Engineer: How does a nanobody grip a surface where charges of both signs sit among aromatic and aliphatic side chains? The target is an S-type pyocin domain-containing protein, and the site is mostly helical. Numbering is sequential along each chain, without an antibody scheme.

Target: MTLSGSRQIPGWSQCIFTLIVLMVKRHTRRFGELEDNKLMIERLEKILTNKLTATDIDKRFYTHEIRELERYRMLGIPDDVNDKSVWNDAHTATLEDFKINEKTQPLYTSEAEDAYIKAELKNSLGSK

Starting nanobody: QVQLQESGGGLVQAGGSLRLSCTTSGLPIARLSGSWFRQAPGEEREFVGAISRRGGYTDYADSVKGRFTISRDNAKNTFYLQMNSLKTEDTAVYYCAANEGRSGFGPEDMDYWGQGTQVTVSS

A model of the two together, with the target as the first chain:
């Protein structure tokens, strides 16, 4: 798997990346419809169709989500179940696997972060 | 210059309840996870509980599980600690702390600290 550079994804890598996007969708879906995850998945779909070049943020996001999904599966948690008791340990351990400090090496674009913030304000203040 | 300000501390009888508030300024708390710590005189600061940035994960020290509840109100930029069935051993200064990361709730993970509010539980 090549996670560096700005090259377009070749055909055989496109098959592998389709599986990556599918797995990310399965894992993120367990947490509900969250705006930051939605925007990151939209980016991955554009990357899959060669409409966007993957950045280091995109690569950290999907690599992290796939490893975290793997942890949930090893714990016997079905893909569609949000077991809130395990999330912090799974997320922290996955960051440690890749030696990521998510305060300086973000997993989400600033646009995805902002979309989450806007959605939280809208839900708290009503639809206005 | 993010600031956290605790309020709601005071004197309460054992078995009673108290609600602490931690109001943030300088940054929306939707960007923050929140933790509560406490320190009794002569003791080390101990973890009380935490709430994740999205609010879906909470954790509590064993000594307070079932009695304390952490919540958040992003519109009011406030974290809450509801303390029920209080015991004399809950007497401490309670500190609110916040972390810009999505996970990690220990003191070394916290980016911002309040100055503390005294809770005293009388027998």
């Amino acid at each position: 798997m090549t996670l560096s550079g700005s090259r377009q994804i070749p055909g055989w890598s496109q098959c592998i990346f389709t599986l990556i996007v599918l797995m990310v969708k399965r894992h993120t879906r367990r947490f509900g419809e969250l705006e930051d995850n939605k925007l990151m998945i939209e980016r991955l779909e554009k990357i899959l169709t060669n409409k966007l070049t993957a950045t280091d943020i995109d690569k950290r996001f999907y690599t992290h989500e796939i490893r975290e999904l793997e942890r949930y599966r090893m714990l016997g948690i079905p893909d569609d179940v949000n077991d809130k008791s395990v999330w912090n340990d799974a997320h922290t351990a996955t960051l440690e696997d890749f030696k990521i400090n998510e305060k300086t090496q973000p997993l989400y674009t600033s646009e995805a972060e902002d979309a989450y913030i806007k959605a939280e304000l809208k839900n708290s203040l009503g639809s206005k | 210059q993010v600031q956290l300000q605790e309020s709601g501390g005071g004197l309460v009888q054992a078995g009673g309840s108290l609600r602490l508030s931690c109001t943030t300024s300088g940054l929306p708390i939707a960007r923050l996870s929140g933790s509560w710590f406490r320190q009794a005189p002569g003791e080390e600061r101990e973890f009380v509980g935490a709430i994740s940035r999205r609010g879906g994960y909470t954790d509590y020290a064993d000594s307070v599980k079932g009695r304390f509840t952490i919540s958040r109100d992003n519109a009011k930029n406030t974290f809450y600690l509801q303390m029920n069935s209080l015991k004399t051993e809950d007497t401490a200064v309670y500190y609110c702390a916040a972390n810009e990361g999505r996970s990690g709730f220990g003191p070394e993970d916290m980016d911002y600290w309040g100055q503390g509010t005294q809770v005293t539980v009388s027998s």

Analyst: It has to cover the nonpolar groups while finding partners for any charges it buries. Every structure and binding effect discussed here is computed rather than measured.

Engineer: In the binder, CDR1's Ala30 rests on target Ile117, and CDR3's Asp109 makes a backbone hydrogen bond to target Lys103. Is predicted binding lower or higher after Ala30Lys/Asp109Trp?

Analyst: Much lower, so the starting design remains the parent, the best so far. No reliable pose emerges to show which mutation is responsible.

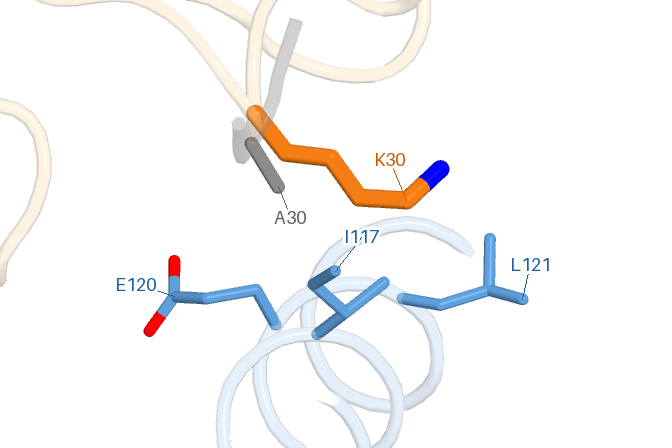
Ala30Lys near target Ile117, Glu120 and Leu121, with the old side chain gray, the new one orange and target residues blue. Each close-up shows one of several predicted models, with close polar atoms joined by dashes; the description keeps to bonds found in a majority of the models.

Engineer: CDR2's Arg53 pairs with target Glu113, while Arg54 pairs with target Asp36 and touches Leu34 and Tyr116. CDR3's Phe105 meets target Asn88. Arg53Pro/Arg54Gly/Phe105Trp: good idea or bad?

Analyst: Bad; predicted binding drops sharply. The complex cannot be placed with confidence, though removing two salt bridges is a plausible cause.

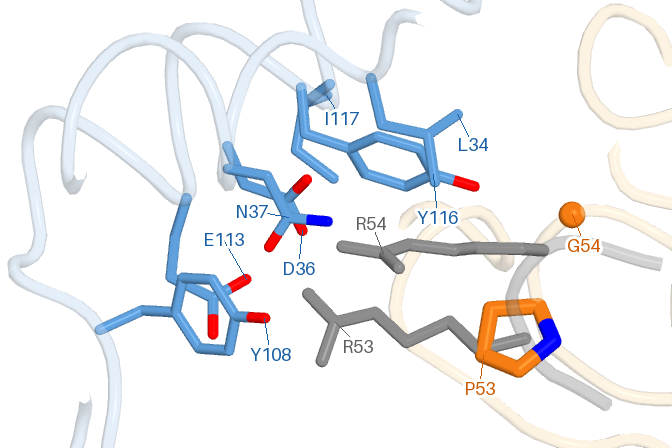
Arg53Pro and Arg54Gly overlaid on the parent's pose, near target Asp36, Glu113 and Tyr116.

Engineer: Binder Tyr57 lies against target Trp87 and Asn88. Binder Ser103 touches target Trp87 and His91 and hydrogen-bonds to Thr92. Could Tyr57Leu/Ser103Lys boost predicted affinity?

Analyst: No, it is predicted to fall greatly. Without a dependable pose, losing an aromatic face and crowding the serine's niche are only guesses.

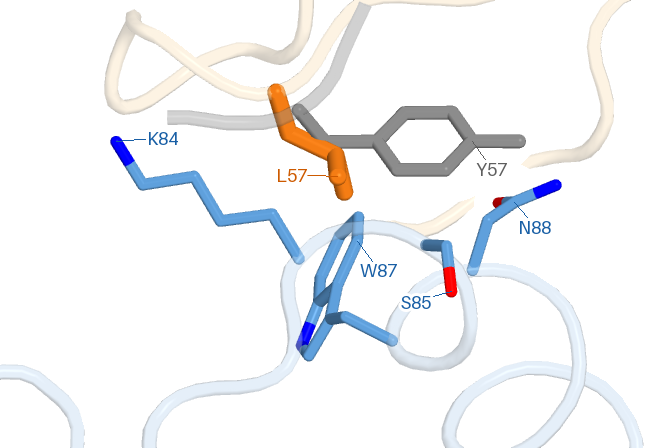
Tyr57Leu overlaid on the parent's pose, near target Trp87 and Asn88.

Engineer: Binder Gly55 has no stable contact. Binder Arg102 forms salt bridges with target Asp36 and Glu113 and contacts Trp87, Glu102 and Tyr108. Is Gly55Pro/Arg102Lys expected to enhance or reduce affinity?

Analyst: Expected to enhance it, and this candidate becomes the parent. Pro55 covers target Leu34 and Tyr116, while binder Arg54 shifts from Tyr116 to Trp87. Lys102 pairs with target Glu102 and Glu113. Proline may add nonpolar contact and stiffen CDR2, but neither mutation is isolated.

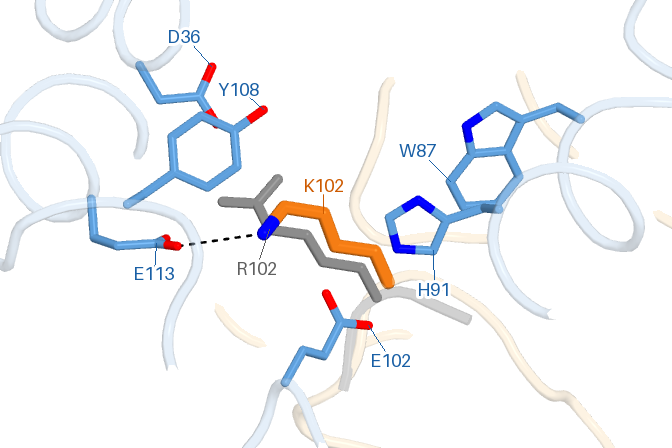
Arg102Lys among target Asp36, Trp87, Glu102 and Glu113.

Engineer: CDR1's Pro28 and Ile29 make no lasting target contact. Is computed binding lower or higher after Pro28Leu/Ile29Val?

Analyst: Higher, and both carry forward. Leu28 only grazes target Ile117 and Leu121, Val29 stays out of contact, and binder Lys102 loses its packing against target Glu102. The contacts do not explain the gain.

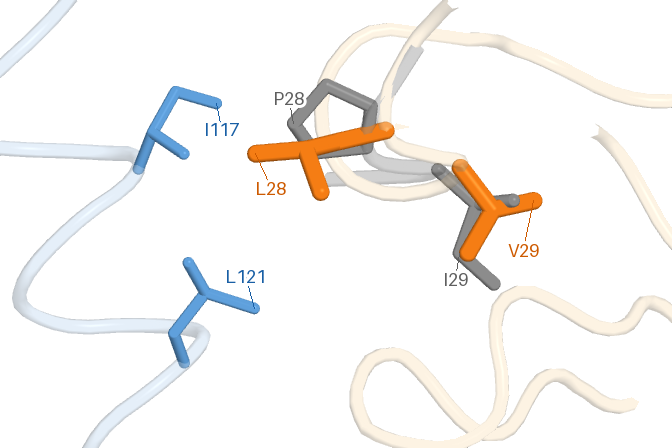
Pro28Leu and Ile29Val near target Ile117 and Leu121.

Engineer: Binder Arg53 pairs with target Glu113 and has a backbone hydrogen bond to Tyr116. In CDR3, Asn99 hydrogen-bonds to target Lys103, and Gly101 brushes target Glu102 and Lys103. Is Arg53Trp/Asn99Thr/Gly101Leu a good idea?

Analyst: A bad one; modelled binding drops. Trp53 lies against target Tyr116 and Ile117, Thr99 keeps the hydrogen bond, and Leu101 makes little contact. The new packing may not repay the lost salt bridge.

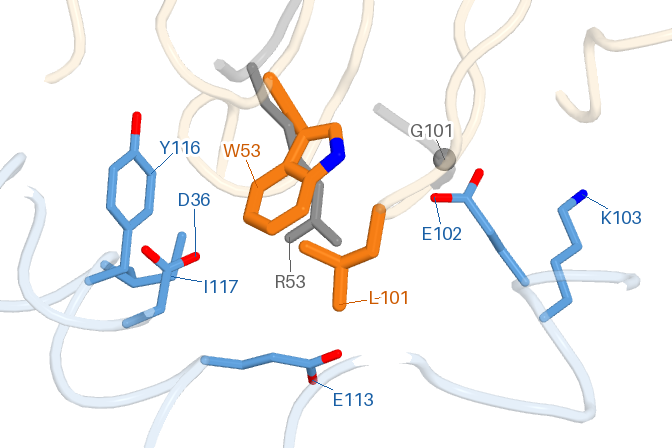
Arg53Trp and Gly101Leu near target Glu102, Glu113, Tyr116 and Ile117.

Engineer: Could Arg53Trp/Gly101Leu boost predicted affinity, replacing the same salt-bridging arginine and lightly touching glycine but keeping binder Asn99?

Analyst: No, it is predicted to fall steeply. Trp53 meets target Tyr116, but binder Asn99 loses its bond to target Lys103, and binder Lys102 its bridge to target Glu113. Only position 99 differs from the previous candidate, so threonine seems to soften the loss.

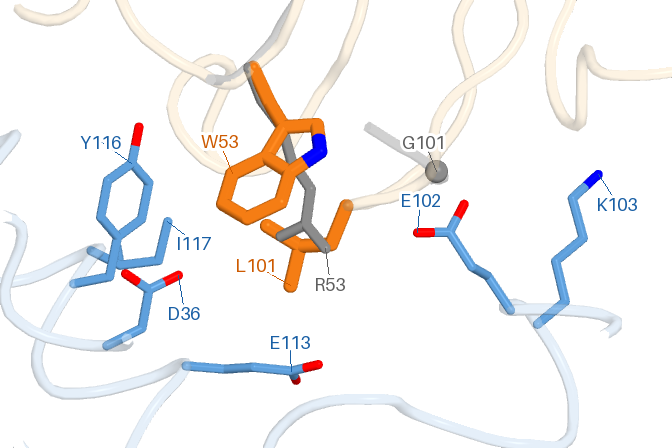
Arg53Trp and Gly101Leu near target Lys103, Glu113 and Tyr116.

Engineer: Binder Glu100 only skims target Lys103. Changing it too, is Arg53Trp/Glu100Gln/Gly101Leu expected to enhance or reduce affinity?

Analyst: Expected to reduce it greatly. Gln100 has no steady partner, Leu101 reaches target Ile117, and binder Asn99 again loses its hydrogen bond. Removing a negative charge apparently cannot offset the other two mutations.

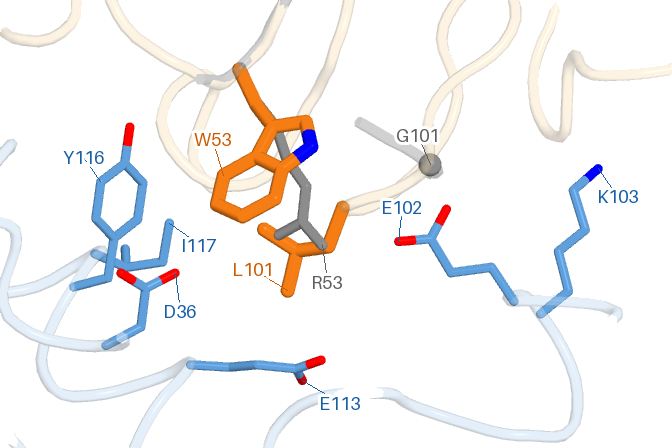
Arg53Trp and Gly101Leu near target Glu113, Tyr116 and Ile117.

Engineer: Binder Gly106 has no regular contact, unlike Arg53 with its bridge to target Glu113. Is predicted binding lower or higher after Arg53Trp/Gly106Lys?

Analyst: Far lower. Trp53 covers target Tyr116 and Ile117, Lys106 finds no partner, and binder Lys102 leaves target Trp87. A loss without Leu101 points toward the shared Arg53Trp.

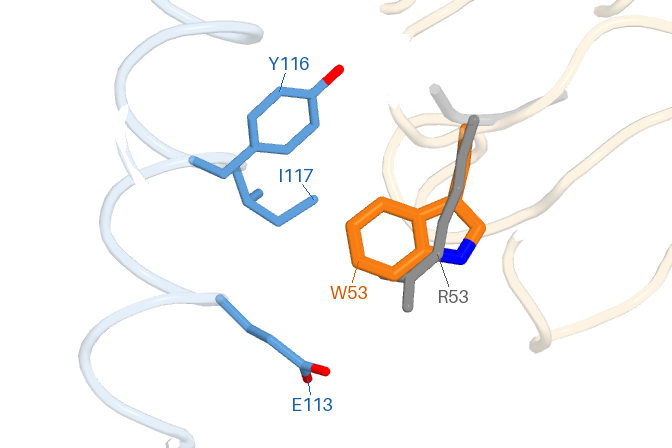
Arg53Trp beside target Glu113, Tyr116 and Ile117.

Engineer: Arg53Ala/Ser103Asn removes that same bridge and replaces the serine against target Trp87 and His91. Good idea or bad?

Analyst: Bad; computed affinity drops heavily. Ala53 scarcely reaches target Tyr116, and Asn103 bonds instead to target Asn101 and the Glu102 backbone. Binder Ala30 and Pro55 also lose contacts, suggesting that the nanobody shifts on the site.

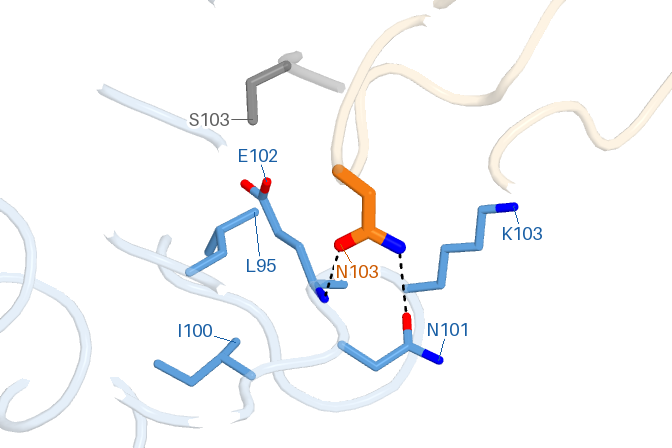
Ser103Asn near target Asn101 and Glu102, with the parent overlaid on the new pose.

Engineer: Could Arg53Trp/Asn99Thr boost predicted binding, changing the partners of target Glu113 and Lys103?

Analyst: No, it is predicted to reduce it. Trp53 again trades the salt bridge for target Tyr116 and Ile117, while Thr99 holds Lys103. Both Trp53 candidates with Thr99 fare less badly than those without, perhaps because that hydrogen bond survives.

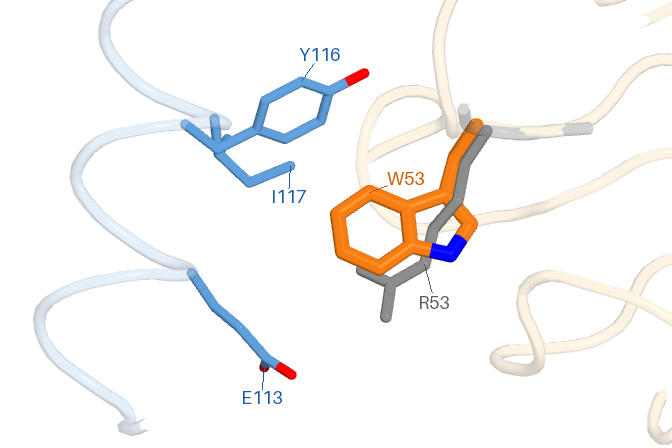
Arg53Trp with target Glu113, Tyr116 and Ile117.

Engineer: Binder Arg54 now touches target Trp87 and hydrogen-bonds to Tyr108. Binder Arg53 still meets target Glu113, and Ser103 target Trp87 and His91. Is Arg53Pro/Arg54Lys/Ser103Thr expected to enhance or reduce affinity?

Analyst: Expected to reduce it severely, with no trustworthy pose. Proline removes a charge and restricts the backbone, which may matter, but the three effects cannot be separated.

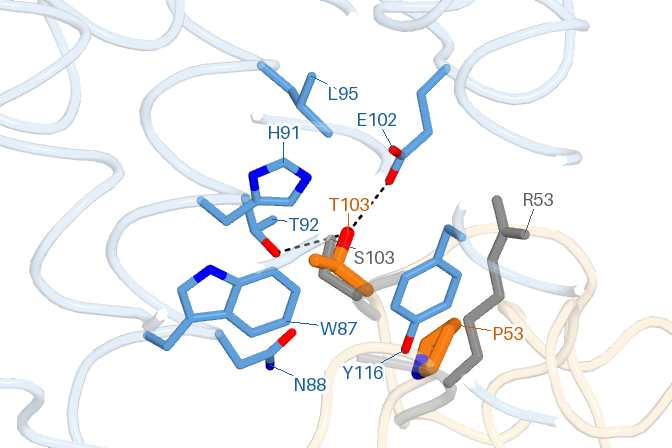
Ser103Thr and Arg53Pro with target Trp87, His91, Thr92 and Tyr116.

Engineer: Binder Leu28 grazes target Ile117 and Leu121. Binder Lys102 touches target Trp87, pairs with Glu113 and makes a backbone hydrogen bond to Glu102. Is modelled binding lower or higher after Leu28Ser/Lys102Pro?

Analyst: Much lower. Ser28 just brushes target Leu121, and Pro102 merely rests against target Glu102. Proline has neither a positive charge nor a backbone NH, so it probably suits this acidic patch poorly.

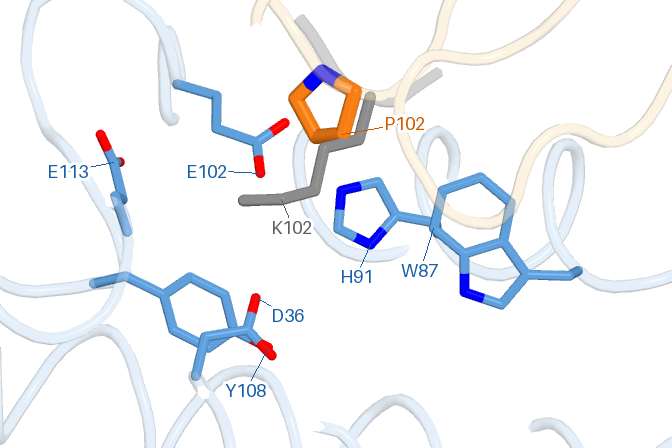
Lys102Pro among target Trp87, Glu102 and Glu113.

Engineer: CDR1's Arg31 pairs with target Asp114 and lies on Ile117, while binder Arg54 engages target Trp87 and Tyr108. Arg31Trp/Arg54Gly: good idea or bad?

Analyst: Bad; predicted binding falls sharply, and the pose is uncertain. Losing two arginines beside an acid-rich surface is a plausible reason.

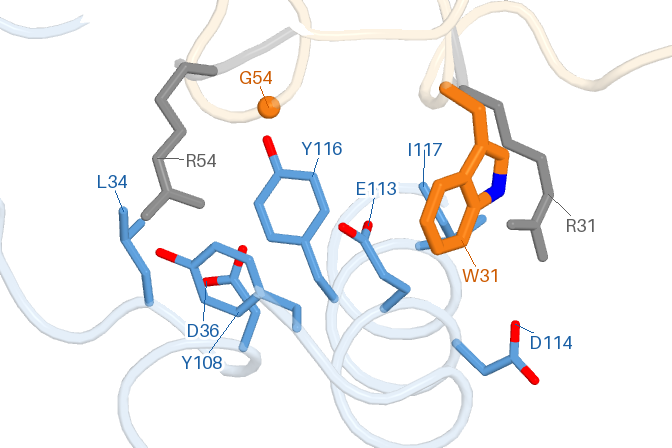
Arg31Trp and Arg54Gly overlaid on the parent's pose, near target Tyr108, Asp114 and Ile117.

Engineer: Next to that Arg54, binder Pro55 covers target Leu34 and Tyr116. Binder Asp109 has its backbone bond to target Lys103. Could Arg54Lys/Pro55Ile/Asp109Thr boost computed affinity?

Analyst: No, a large reduction is predicted. Lys54 takes over target Leu34 and Tyr116 and pairs with Asp36, Ile55 moves to target Phe31 and Trp87, and Thr109 keeps the backbone bond. Binder Tyr57, Asn99 and Lys102 each lose a contact, so rearranging CDR2 may have costs elsewhere.

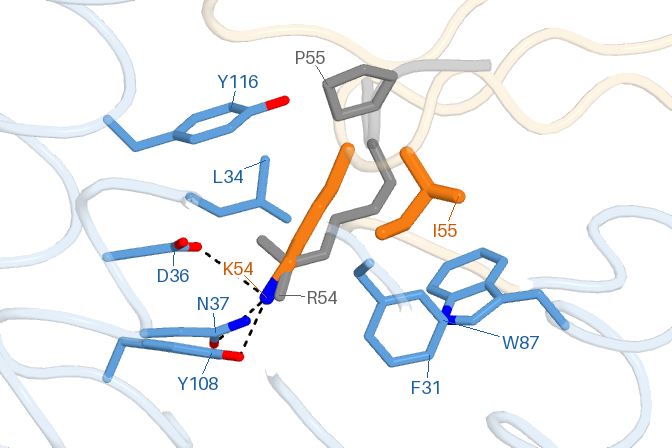
Arg54Lys and Pro55Ile among target Phe31, Leu34, Asp36 and Trp87.

Engineer: Binder Tyr57 touches target Lys84 and shares Trp87 with binder Arg54. Is Arg54Lys/Tyr57Trp expected to enhance or reduce affinity?

Analyst: Expected to reduce it. Lys54 pairs with target Asp36 and touches Tyr116, and Trp57 covers target Trp87 and Asn88. However, binder Ser103 loses its packing and Gly104 its backbone bond to Asn88. The larger ring may displace CDR3.

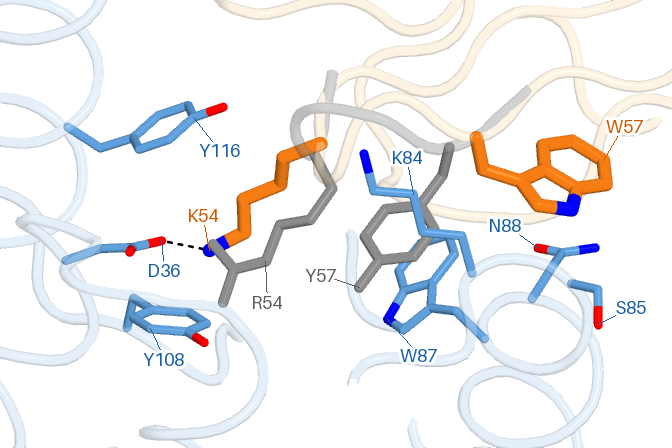
Arg54Lys and Tyr57Trp near target Asp36, Trp87 and Asn88.

Engineer: In CDR3, Asn99 bonds to target Lys103, Lys102 engages target Trp87, Glu102 and Glu113, and Gly106 has no steady partner. Is predicted binding lower or higher after Asn99Thr/Lys102Arg/Gly106Lys?

Analyst: Higher, making this the parent. Arg102 forms salt bridges with target Asp36, Glu102 and Glu113 and lies against Trp87 and Tyr108. Thr99 keeps the hydrogen bond, Lys106 stays unpartnered, and binder Ser52 gains contact with Trp87. Arginine's broad guanidinium group may span the clustered acids better than lysine, though the gain belongs to the three mutations together.

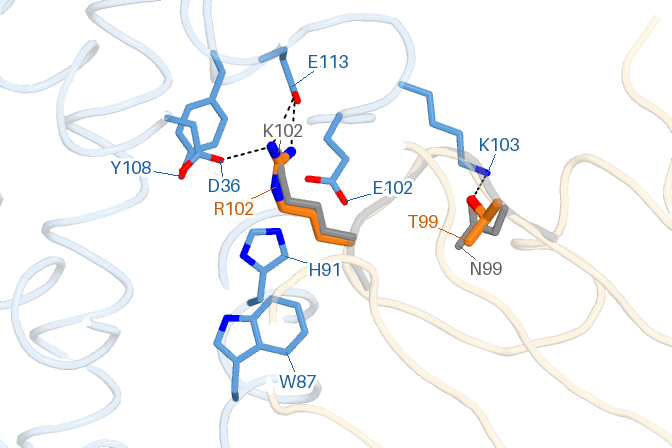
Lys102Arg and Asn99Thr among target Asp36, Glu102, Lys103 and Glu113.

Engineer: Binder Ser103 now nestles against target Trp87, Asn88 and His91 and hydrogen-bonds to Thr92. Binder Asp111 pairs with target Lys103. Is Ser103Leu/Asp111Thr a good idea?

Analyst: A bad one; modelled binding drops greatly. Leu103 retains target His91 and makes a backbone bond to Glu102, but gives up the serine's other contacts. Thr111 hardly reaches target Lys103, which also loses its bond from binder Thr99. Extra bulk and the missing charge may both contribute.

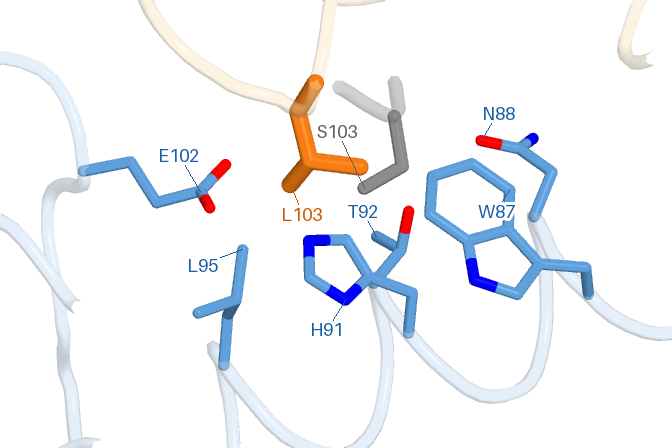
Ser103Leu among target Trp87, Asn88, His91 and Thr92.

Engineer: Which design comes out best overall?

Analyst: The one carrying Pro28Leu/Ile29Val/Gly55Pro/Asn99Thr/Gly106Lys, with position 102 back at arginine. It is predicted to bind far better than the start, and its modelled interface is confident.

Final nanobody: QVQLQESGGGLVQAGGSLRLSCTTSGLLVARLSGSWFRQAPGEEREFVGAISRRPGYTDYADSVKGRFTISRDNAKNTFYLQMNSLKTEDTAVYYCAATEGRSGFKPEDMDYWGQGTQVTVSS

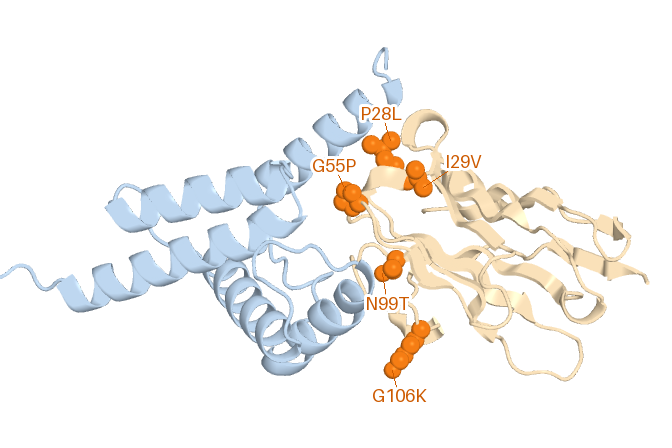
The whole final complex, with the target pale blue, the binder pale orange and side chains that differ from the start as orange spheres.

Engineer: What does this target want from a binder?

Analyst: The predictions favor positive side chains facing its acids: binder Arg31 at target Asp114, Arg53 at target Glu113, and arginine or lysine at binder position 102, where arginine also reaches target Asp36. Target Lys103 takes the opposite treatment, a salt bridge from binder Asp111 and hydrogen bonds from Thr99 and, through backbone, Asp109.

Between the charges, they favor close packing: binder Pro55 on target Leu34 and Tyr116, Ala30 on target Ile117, and Arg54 and Tyr57 around target Trp87. A small, polar Ser103 fits beside target His91 and Thr92, with binder Gly104 and Phe105 meeting target Asn88.

They disfavor trading the interface arginines for uncharged residues, enlarging Ser103, putting proline at 102, and reshaping CDR2 at the expense of CDR3's contacts. Because every candidate combines mutations, these preferences for individual positions remain inferences.